# Tuning a helical minibinder against a DUF6457 protein

The starting design is an 81-residue minibinder whose three helices lie against a largely helical target, a DUF6457 domain-containing protein from Actinomycetota.

Target sequence: MNATEWVRRFATEVGAQPPTDEELDQILKLAAIAAHGSERTAAPVACWIGGQTGRSPESLREIAKDINPGAED

Starting design: MSEKDRNRALFGAGVIALFLMAKEEWRSGSGPTRQEYLAELEAIMAALEAFAEEVSDPKLARGFRKARSEVRSFYEEVKNS

The binder's first helix supplies much of the interface, setting Leu10, Phe11, Ile16, Leu18 and Leu20 against mostly nonpolar surface. Its second helix runs along the target from Arg40 to Trp48, and its third reaches the target's Phe10 and Val14.

All structures and outcomes here are computed predictions, not measurements. Each trial makes mutations in the current lead, meaning the best binder so far, and is compared with it.

## Trial 1: Phe11Thr and Ala47Val

Phe11 occupies a pocket formed by target Ile27, Cys47, Gly50, Gly51, Pro57 and Leu60. Ala47, on the binder's second helix, touches target Pro44. With both mutations, the modelled complex seems more loosely bound.

Val47 adds contact with target Trp48, but Thr11 reaches only target Cys47 and Gly51, and binder Asn7 loses its hydrogen bonds to the pocket's glycines. Threonine is probably too small and polar for this site.

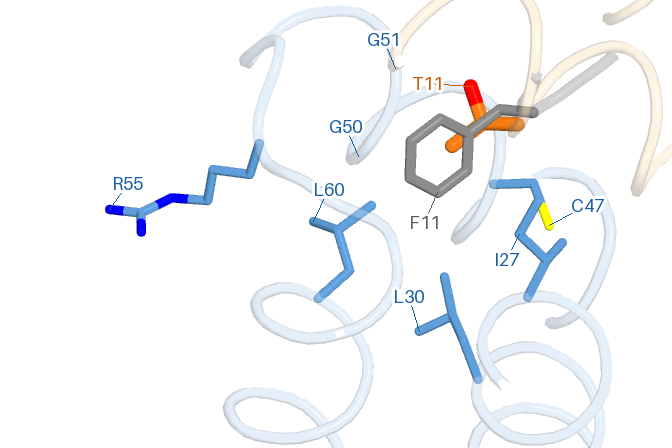
Phe11Thr, with the old side chain gray, the new one orange, and target residues including Ile27, Cys47 and Gly51 blue. Here and below, any dashes link polar atoms that lie close in one sampled model; some don't hold up in repeat predictions, and the text doesn't count them.

## Trial 2: Phe11Gln and Ala47Tyr

The same positions change: Phe11 in the pocket and Ala47 beside target Pro44. Predicted affinity declines steeply from the current lead.

The variant cannot be placed reliably on the target, so its contacts are unknown. Burying a polar amide could be costly, as could crowding the interface with tyrosine.

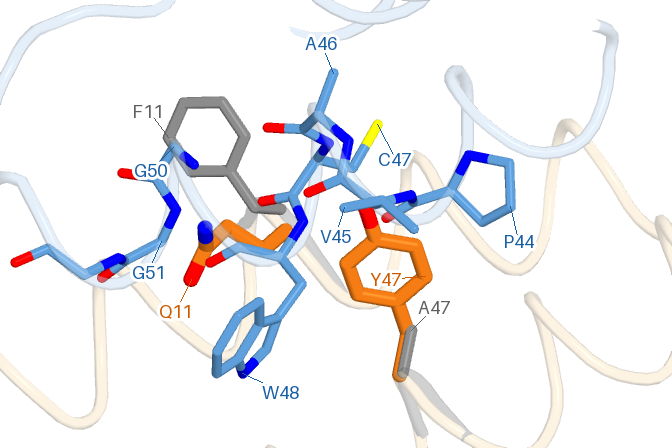
Phe11Gln and Ala47Tyr laid onto the earlier design's pose, near target Pro44, Cys47 and Trp48.

## Trial 3: Glu40Ile and Phe64Leu

Binder Glu40, on the second helix, forms a salt bridge with target Arg40, while Phe64, on the third, meets target Phe10. Carrying these mutations, the binder is expected to attach less firmly.

Both new side chains keep their neighbours, but isoleucine cannot pair with arginine's charge. The missing salt bridge is a plausible cause, though the smaller Leu64 may contribute.

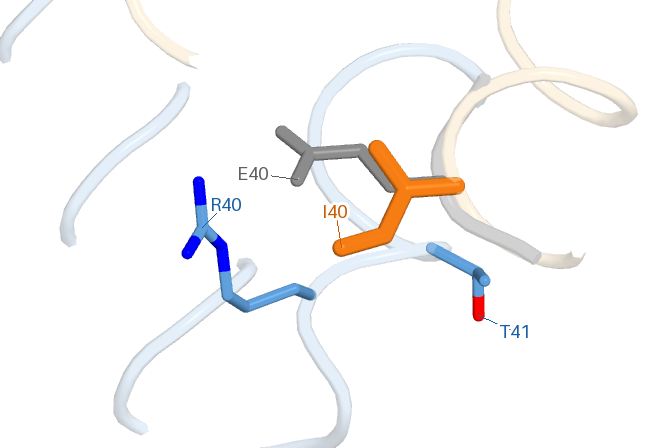
Glu40Ile beside target Arg40 and Thr41.

## Trial 4: Phe11Trp and Glu54Leu

Phe11 fills the pocket, and Glu54, on the second helix, leans against target Trp48 and hydrogen-bonds to it. The thing to know about this pair is that it weakens the predicted interaction.

Trp11 keeps the pocket contacts and adds target Leu30. Leu54 stays against Trp48 without the hydrogen bond. Losing a polar group there may hurt, but the two effects cannot be separated.

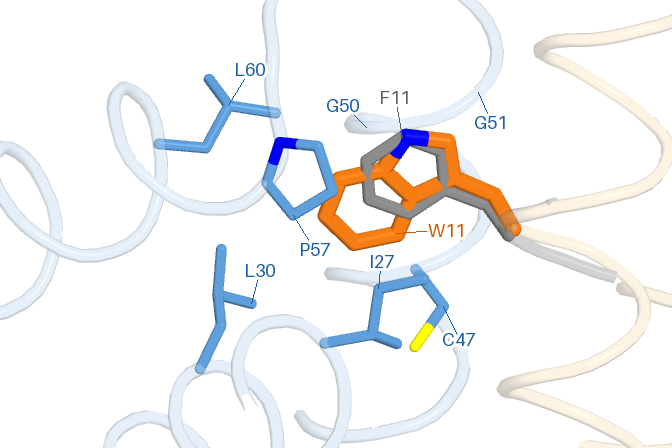
Phe11Trp among target Ile27, Leu30, Cys47 and Leu60.

## Trial 5: Ile44Ser and Ala67Tyr

Binder Ile44, on the second helix, rests on target Pro44; Ala67, on the third, has no stable target contact. With the pair in place, modelled binding drops.

Tyr67 reaches target Trp6 and Phe10 and hydrogen-bonds to the former. However, Ser44 only grazes Pro44, and binder Ala47 also loses its hold there. Uncovering the nonpolar proline may outweigh the additions, or tyrosine may itself fit poorly.

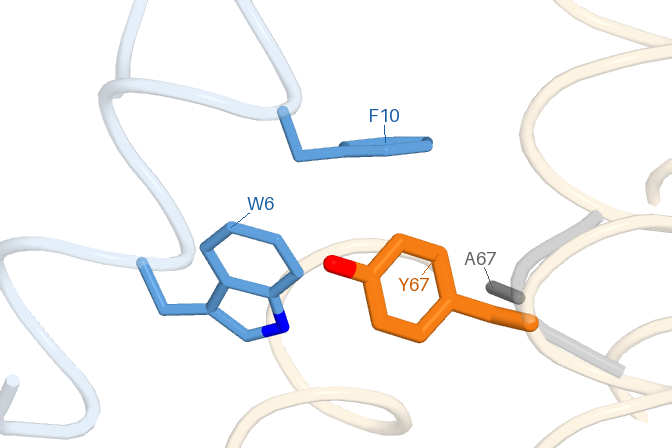
Ala67Tyr beside target Trp6 and Phe10.

## Trial 6: Phe11Trp and Pro32Ala

Tryptophan again replaces the pocket's Phe11, now alongside a change to Pro32, a binder loop residue touching target Arg40. In this variant, predicted recognition of the target improves, and it becomes the current lead.

Trp11 adds target Leu30 and a hydrogen bond to the backbone of target Gly50, while Ala32 still meets Arg40. Either a fuller pocket or a more flexible loop could help. The contrast with trial 4 casts suspicion on Glu54Leu.

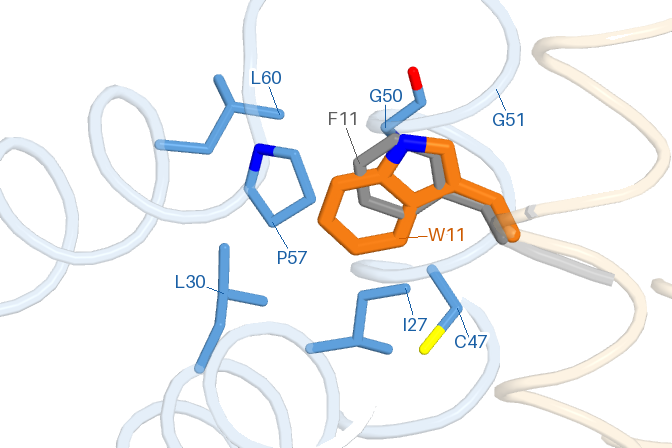
Phe11Trp with target Leu30, Gly50 and neighbouring residues.

## Trial 7: Ala47Leu and Glu54Gln

In the current lead, Ala47 only brushes target Pro44 and Trp48, and Glu54 hydrogen-bonds to target Trp48 and Gln52. With these mutations, the predicted complex seems more tightly bound, and both are carried forward.

Leu47 settles against target Pro44, Val45 and Trp48, plausibly filling space that alanine leaves empty. Gln54 keeps the Gln52 bond and still lies against Trp48, so the hydrogen bond to that tryptophan appears dispensable.

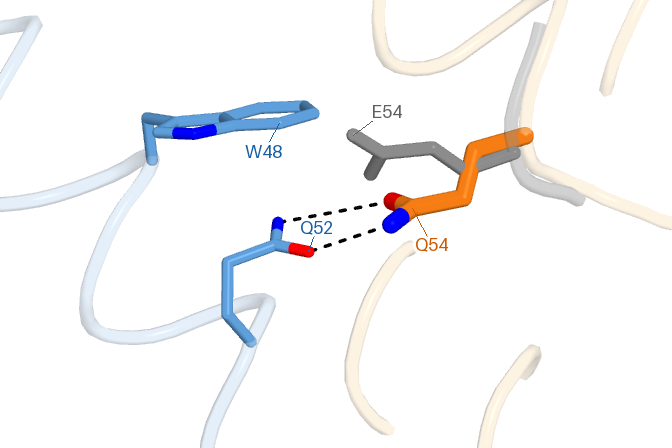
Glu54Gln beside target Trp48 and Gln52.

## Trial 8: Ile16Val and Glu25Asp

On the binder's first helix, Ile16 contacts target Trp6 and Phe10, and Glu25 forms a salt bridge with target Arg40. Computed affinity falls far below that of the current lead.

Val16 loses Phe10, and Asp25 loses the salt bridge. Each mutation preserves chemical character while removing one carbon, which suggests that reach matters at one or both sites.

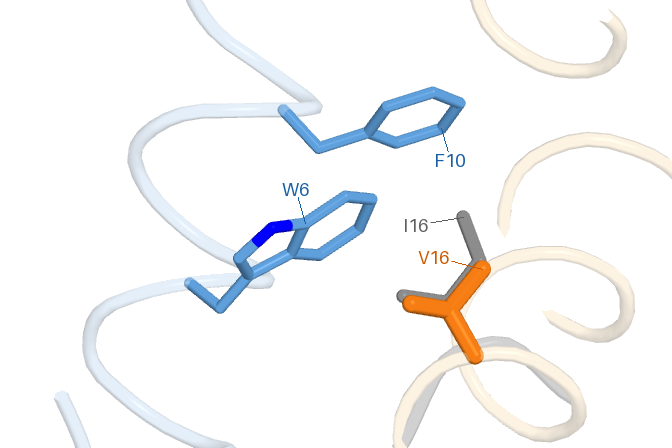
Ile16Val next to target Trp6 and Phe10.

## Trial 9: Met1Gln and Leu20Gln

The binder's terminal Met1 touches target Ala16, and its first-helix Leu20 lies against target Ala3 and Trp6. Carrying both glutamines, the binder is predicted to hold less firmly.

Gln1 makes no lasting contact, while Gln20 keeps leucine's partners. An amide probably suits that nonpolar patch less well, even when it touches the same residues.

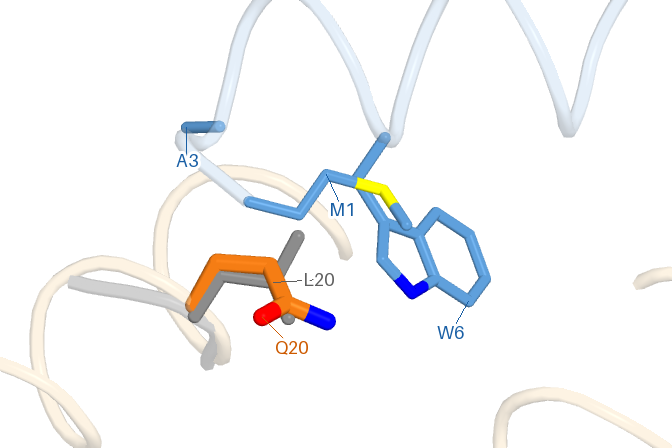
Leu20Gln near target Met1, Ala3 and Trp6.

## Trial 10: Leu20Tyr and Ala67Val

Leu20 covers target Ala3 and Trp6, and Ala67 just skims that tryptophan. The point to note is that these mutations weaken the computed interaction.

Tyr20 keeps both partners and adds a hydrogen bond to Trp6, while Val67 meets target Trp6 and Phe10. These gains do not explain the decline.

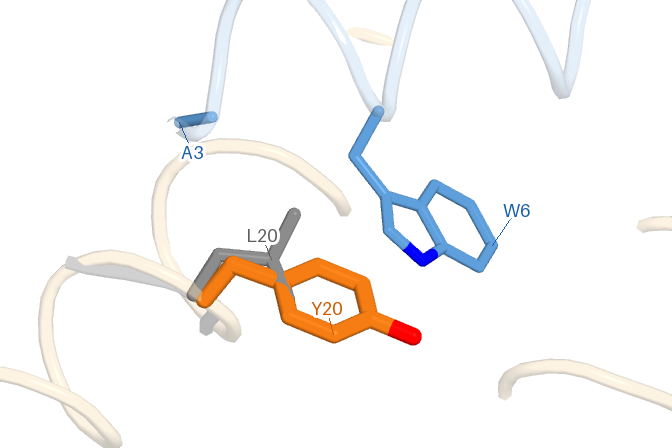
Leu20Tyr beside target Ala3 and Trp6.

## Trial 11: Leu10Ile and Lys59Phe

Leu10, on the first helix, sits among target Pro19, Glu23, Ile27 and Pro57. Lys59, on the third, lies along target Val14. When both change, modelled binding drops sharply.

Ile10 loses Ile27 and Pro57, Phe59 scarcely reaches Val14, and binder Leu60 lets go of that valine. Isoleucine branches closer to the backbone than leucine, so its shape may be part of the problem.

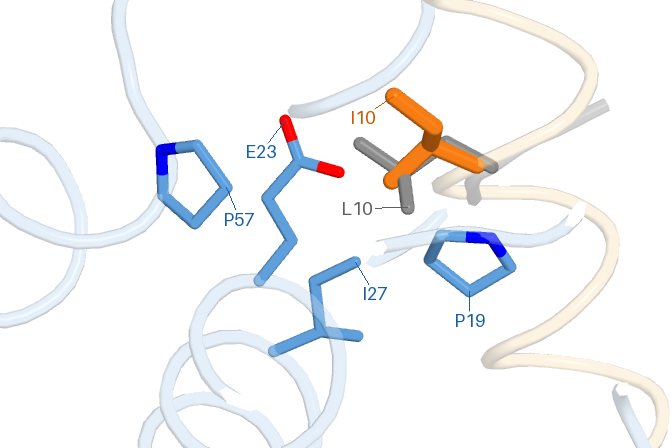
Leu10Ile among target Pro19, Glu23, Ile27 and Pro57.

## Trial 12: Ala13Phe and Ser56Lys

Ala13, on the first helix, makes glancing contact with target Val7; Ser56, in a binder loop, has no steady partner. In this variant, predicted recognition is improved, and both mutations join the current lead.

Phe13 spreads across target Val7, Phe10, Ala11, Val14, Ala16 and Pro19. Binder Lys59 gains a hydrogen bond to the backbone of target Glu13, though binder Leu60 and Phe64 lose their contacts. The ring probably fills a vacant hydrophobic hollow. Lys56 finds no partner, but an indirect contribution remains possible.

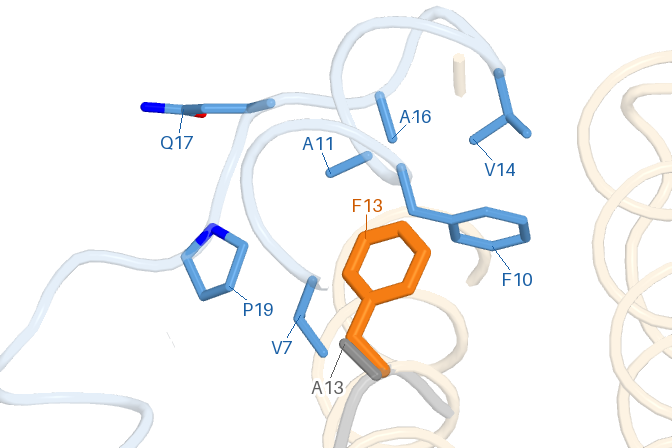
Ala13Phe among target Val7, Phe10, Val14 and Pro19.

## Trial 13: Met1Leu and Phe51Asn

Binder Met1 touches target Ala16, and Phe51, on the second helix, rests against target Trp48 and Gly51. With these mutations, the modelled complex seems much more loosely bound.

Leu1 retains Ala16, but Asn51 hardly meets Trp48, and binder Ala50 and Gln54 also stop pressing against it. The phenylalanine ring likely supports this whole patch.

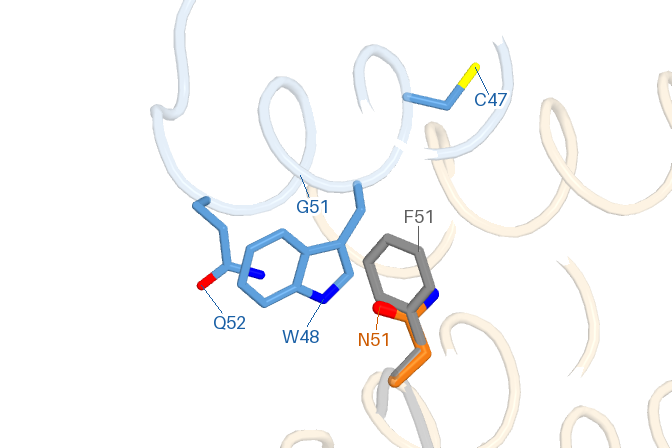
Phe51Asn near target Cys47, Trp48, Gly51 and Gln52.

## Trial 14: Lys59Ala and Ala67Gly

Lys59 bonds to the backbone of target Glu13 and lies along target Val14; Ala67 brushes target Phe10. Predicted affinity shows a large decline from the current lead.

Ala59 loses the bond and most contact with Val14, which binder Phe13 also releases. Gly67 has no stable contact. Lysine's lost reach may be responsible, and glycine may also destabilize the third helix.

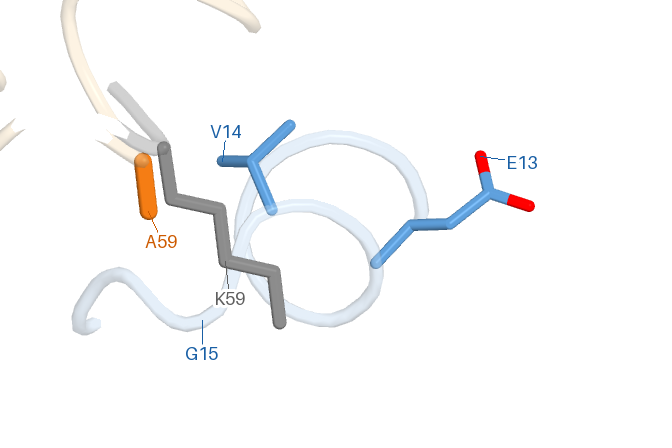
Lys59Ala beside target Glu13, Val14 and Gly15.

## Trial 15: Trp11Phe and Ala39Asp

Trp11 fills the pocket and bonds to target Gly50, while Ala39, on the second helix, grazes target Thr41. Carrying this pair, the binder is expected to attach about as firmly, and the current lead stays.

Phe11 gives up target Leu30 and the hydrogen bond but keeps the remaining pocket contacts. Asp39 stays peripheral. Unless the effects cancel, tryptophan's extra contacts seem to add little.

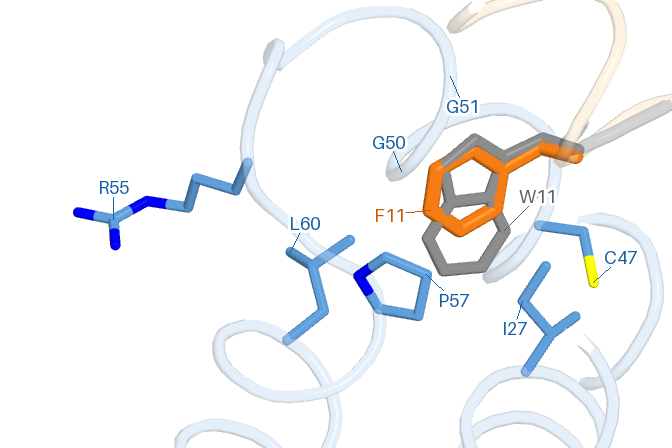
Trp11Phe among target Ile27, Cys47, Gly50 and Leu60.

## Trial 16: Arg8Leu and Trp11Met

Arg8, on the first helix, lightly touches target Gly51, beside the pocket holding Trp11. Together, the mutations leave the predicted interaction roughly unchanged, and neither is kept.

Met11 contacts target Ile27, Cys47, Gly51 and Leu60, and Leu8 settles on Gly51, while binder Asn7 loses its hydrogen bonds to the target backbone. A long nonpolar side chain apparently can stand in for a ring, perhaps helped by Leu8.

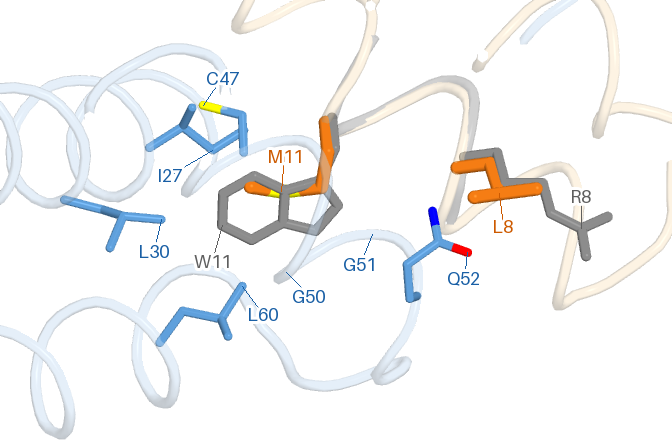
Trp11Met and Arg8Leu near target Ile27, Cys47, Gly51 and Leu60.

## Trial 17: Phe13Leu and Leu20Glu

Phe13 fills the hollow between target Val7 and Pro19, and Leu20 covers target Ala3 and Trp6. With both replaced, modelled binding falls steeply.

Leu13 no longer reaches target Val14 or Ala16. Glu20 keeps its neighbours but brings a charge to a nonpolar surface. Both changes plausibly cost something.

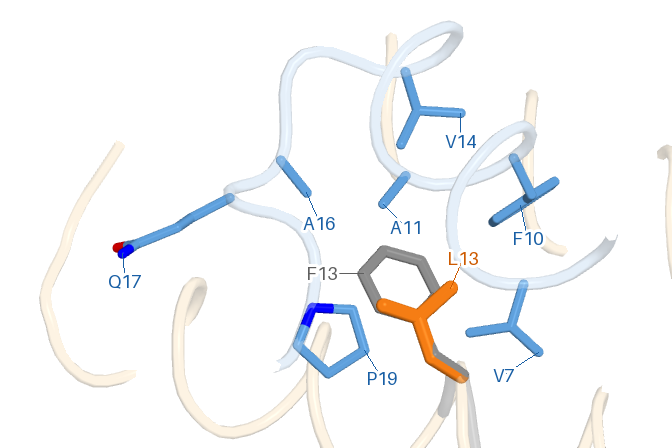
Phe13Leu among target Val7, Phe10, Val14 and Ala16.

## Trial 18: Phe13Gly and Glu40Val

Phe13 occupies the same hollow, and binder Glu40 pairs with target Arg40. In this variant, predicted recognition is poorer than in the current lead.

Gly13 only skims target Val7. Val40 touches target Arg40, Thr41 and Pro44 but forms no salt bridge. Binder Leu60 and Phe64 regain target Val14 and Phe10, respectively, which may cushion these losses.

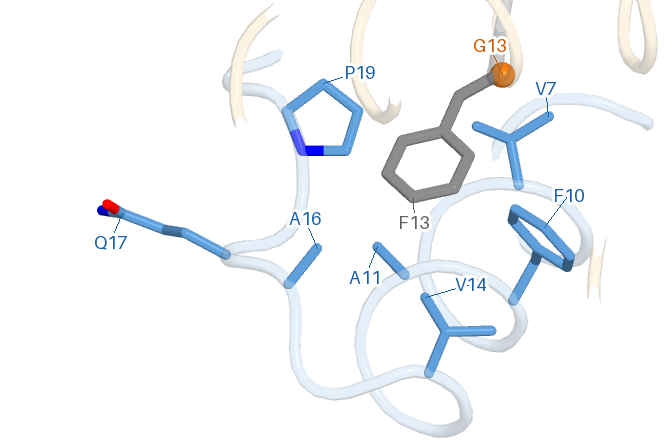
Phe13Gly with target Val7, Phe10, Val14 and Pro19.

## What the target wants from a binder

The best design overall comes from trial 12 and carries Phe11Trp, Ala13Phe, Pro32Ala, Ala47Leu, Glu54Gln and Ser56Lys. It is predicted to bind far better than the start, with a confidently modelled interface.

Final design: MSEKDRNRALWGFGVIALFLMAKEEWRSGSGATRQEYLAELEAIMALLEAFAEQVKDPKLARGFRKARSEVRSFYEEVKNS

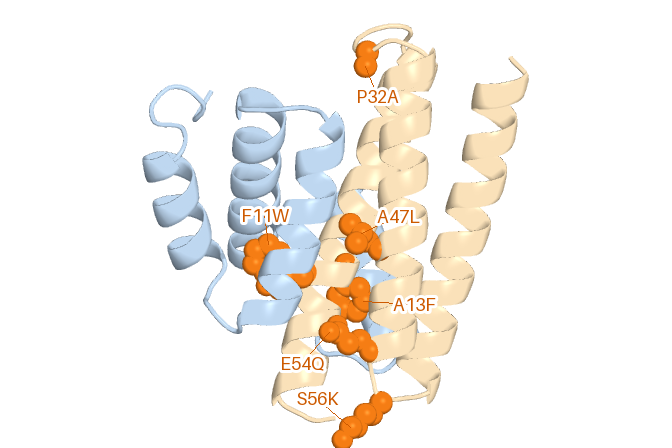
The final complex, with the target pale blue, the binder pale orange, and side chains that differ from the start as orange spheres.

Because the mutations come in pairs, preferences at single positions are inferences. The predictions favor large nonpolar side chains in the target's recesses: phenylalanine at binder position 13, and tryptophan, phenylalanine or possibly methionine at 11. Along the target's Pro44 and Trp48, they favor binder Ile44, Leu47 and Phe51, bordered by a polar Gln54. Shape also seems to matter on the binder's first helix, where Leu10, Ile16 and Leu20 are worth keeping.

Charged residues are favored where they can reach a partner: binder Glu25 and Glu40 at target Arg40, and binder Lys59 at the backbone of target Glu13.

The predictions argue against small or polar residues at binder positions 11, 44 and 51, polar groups at 20, and shorter side chains at 13, 16, 25 and 59. No variant replacing binder Ala67 improves on its lead, even with added contacts. Overall, they favor filling vacant nonpolar space while preserving the close fits and salt bridges already present.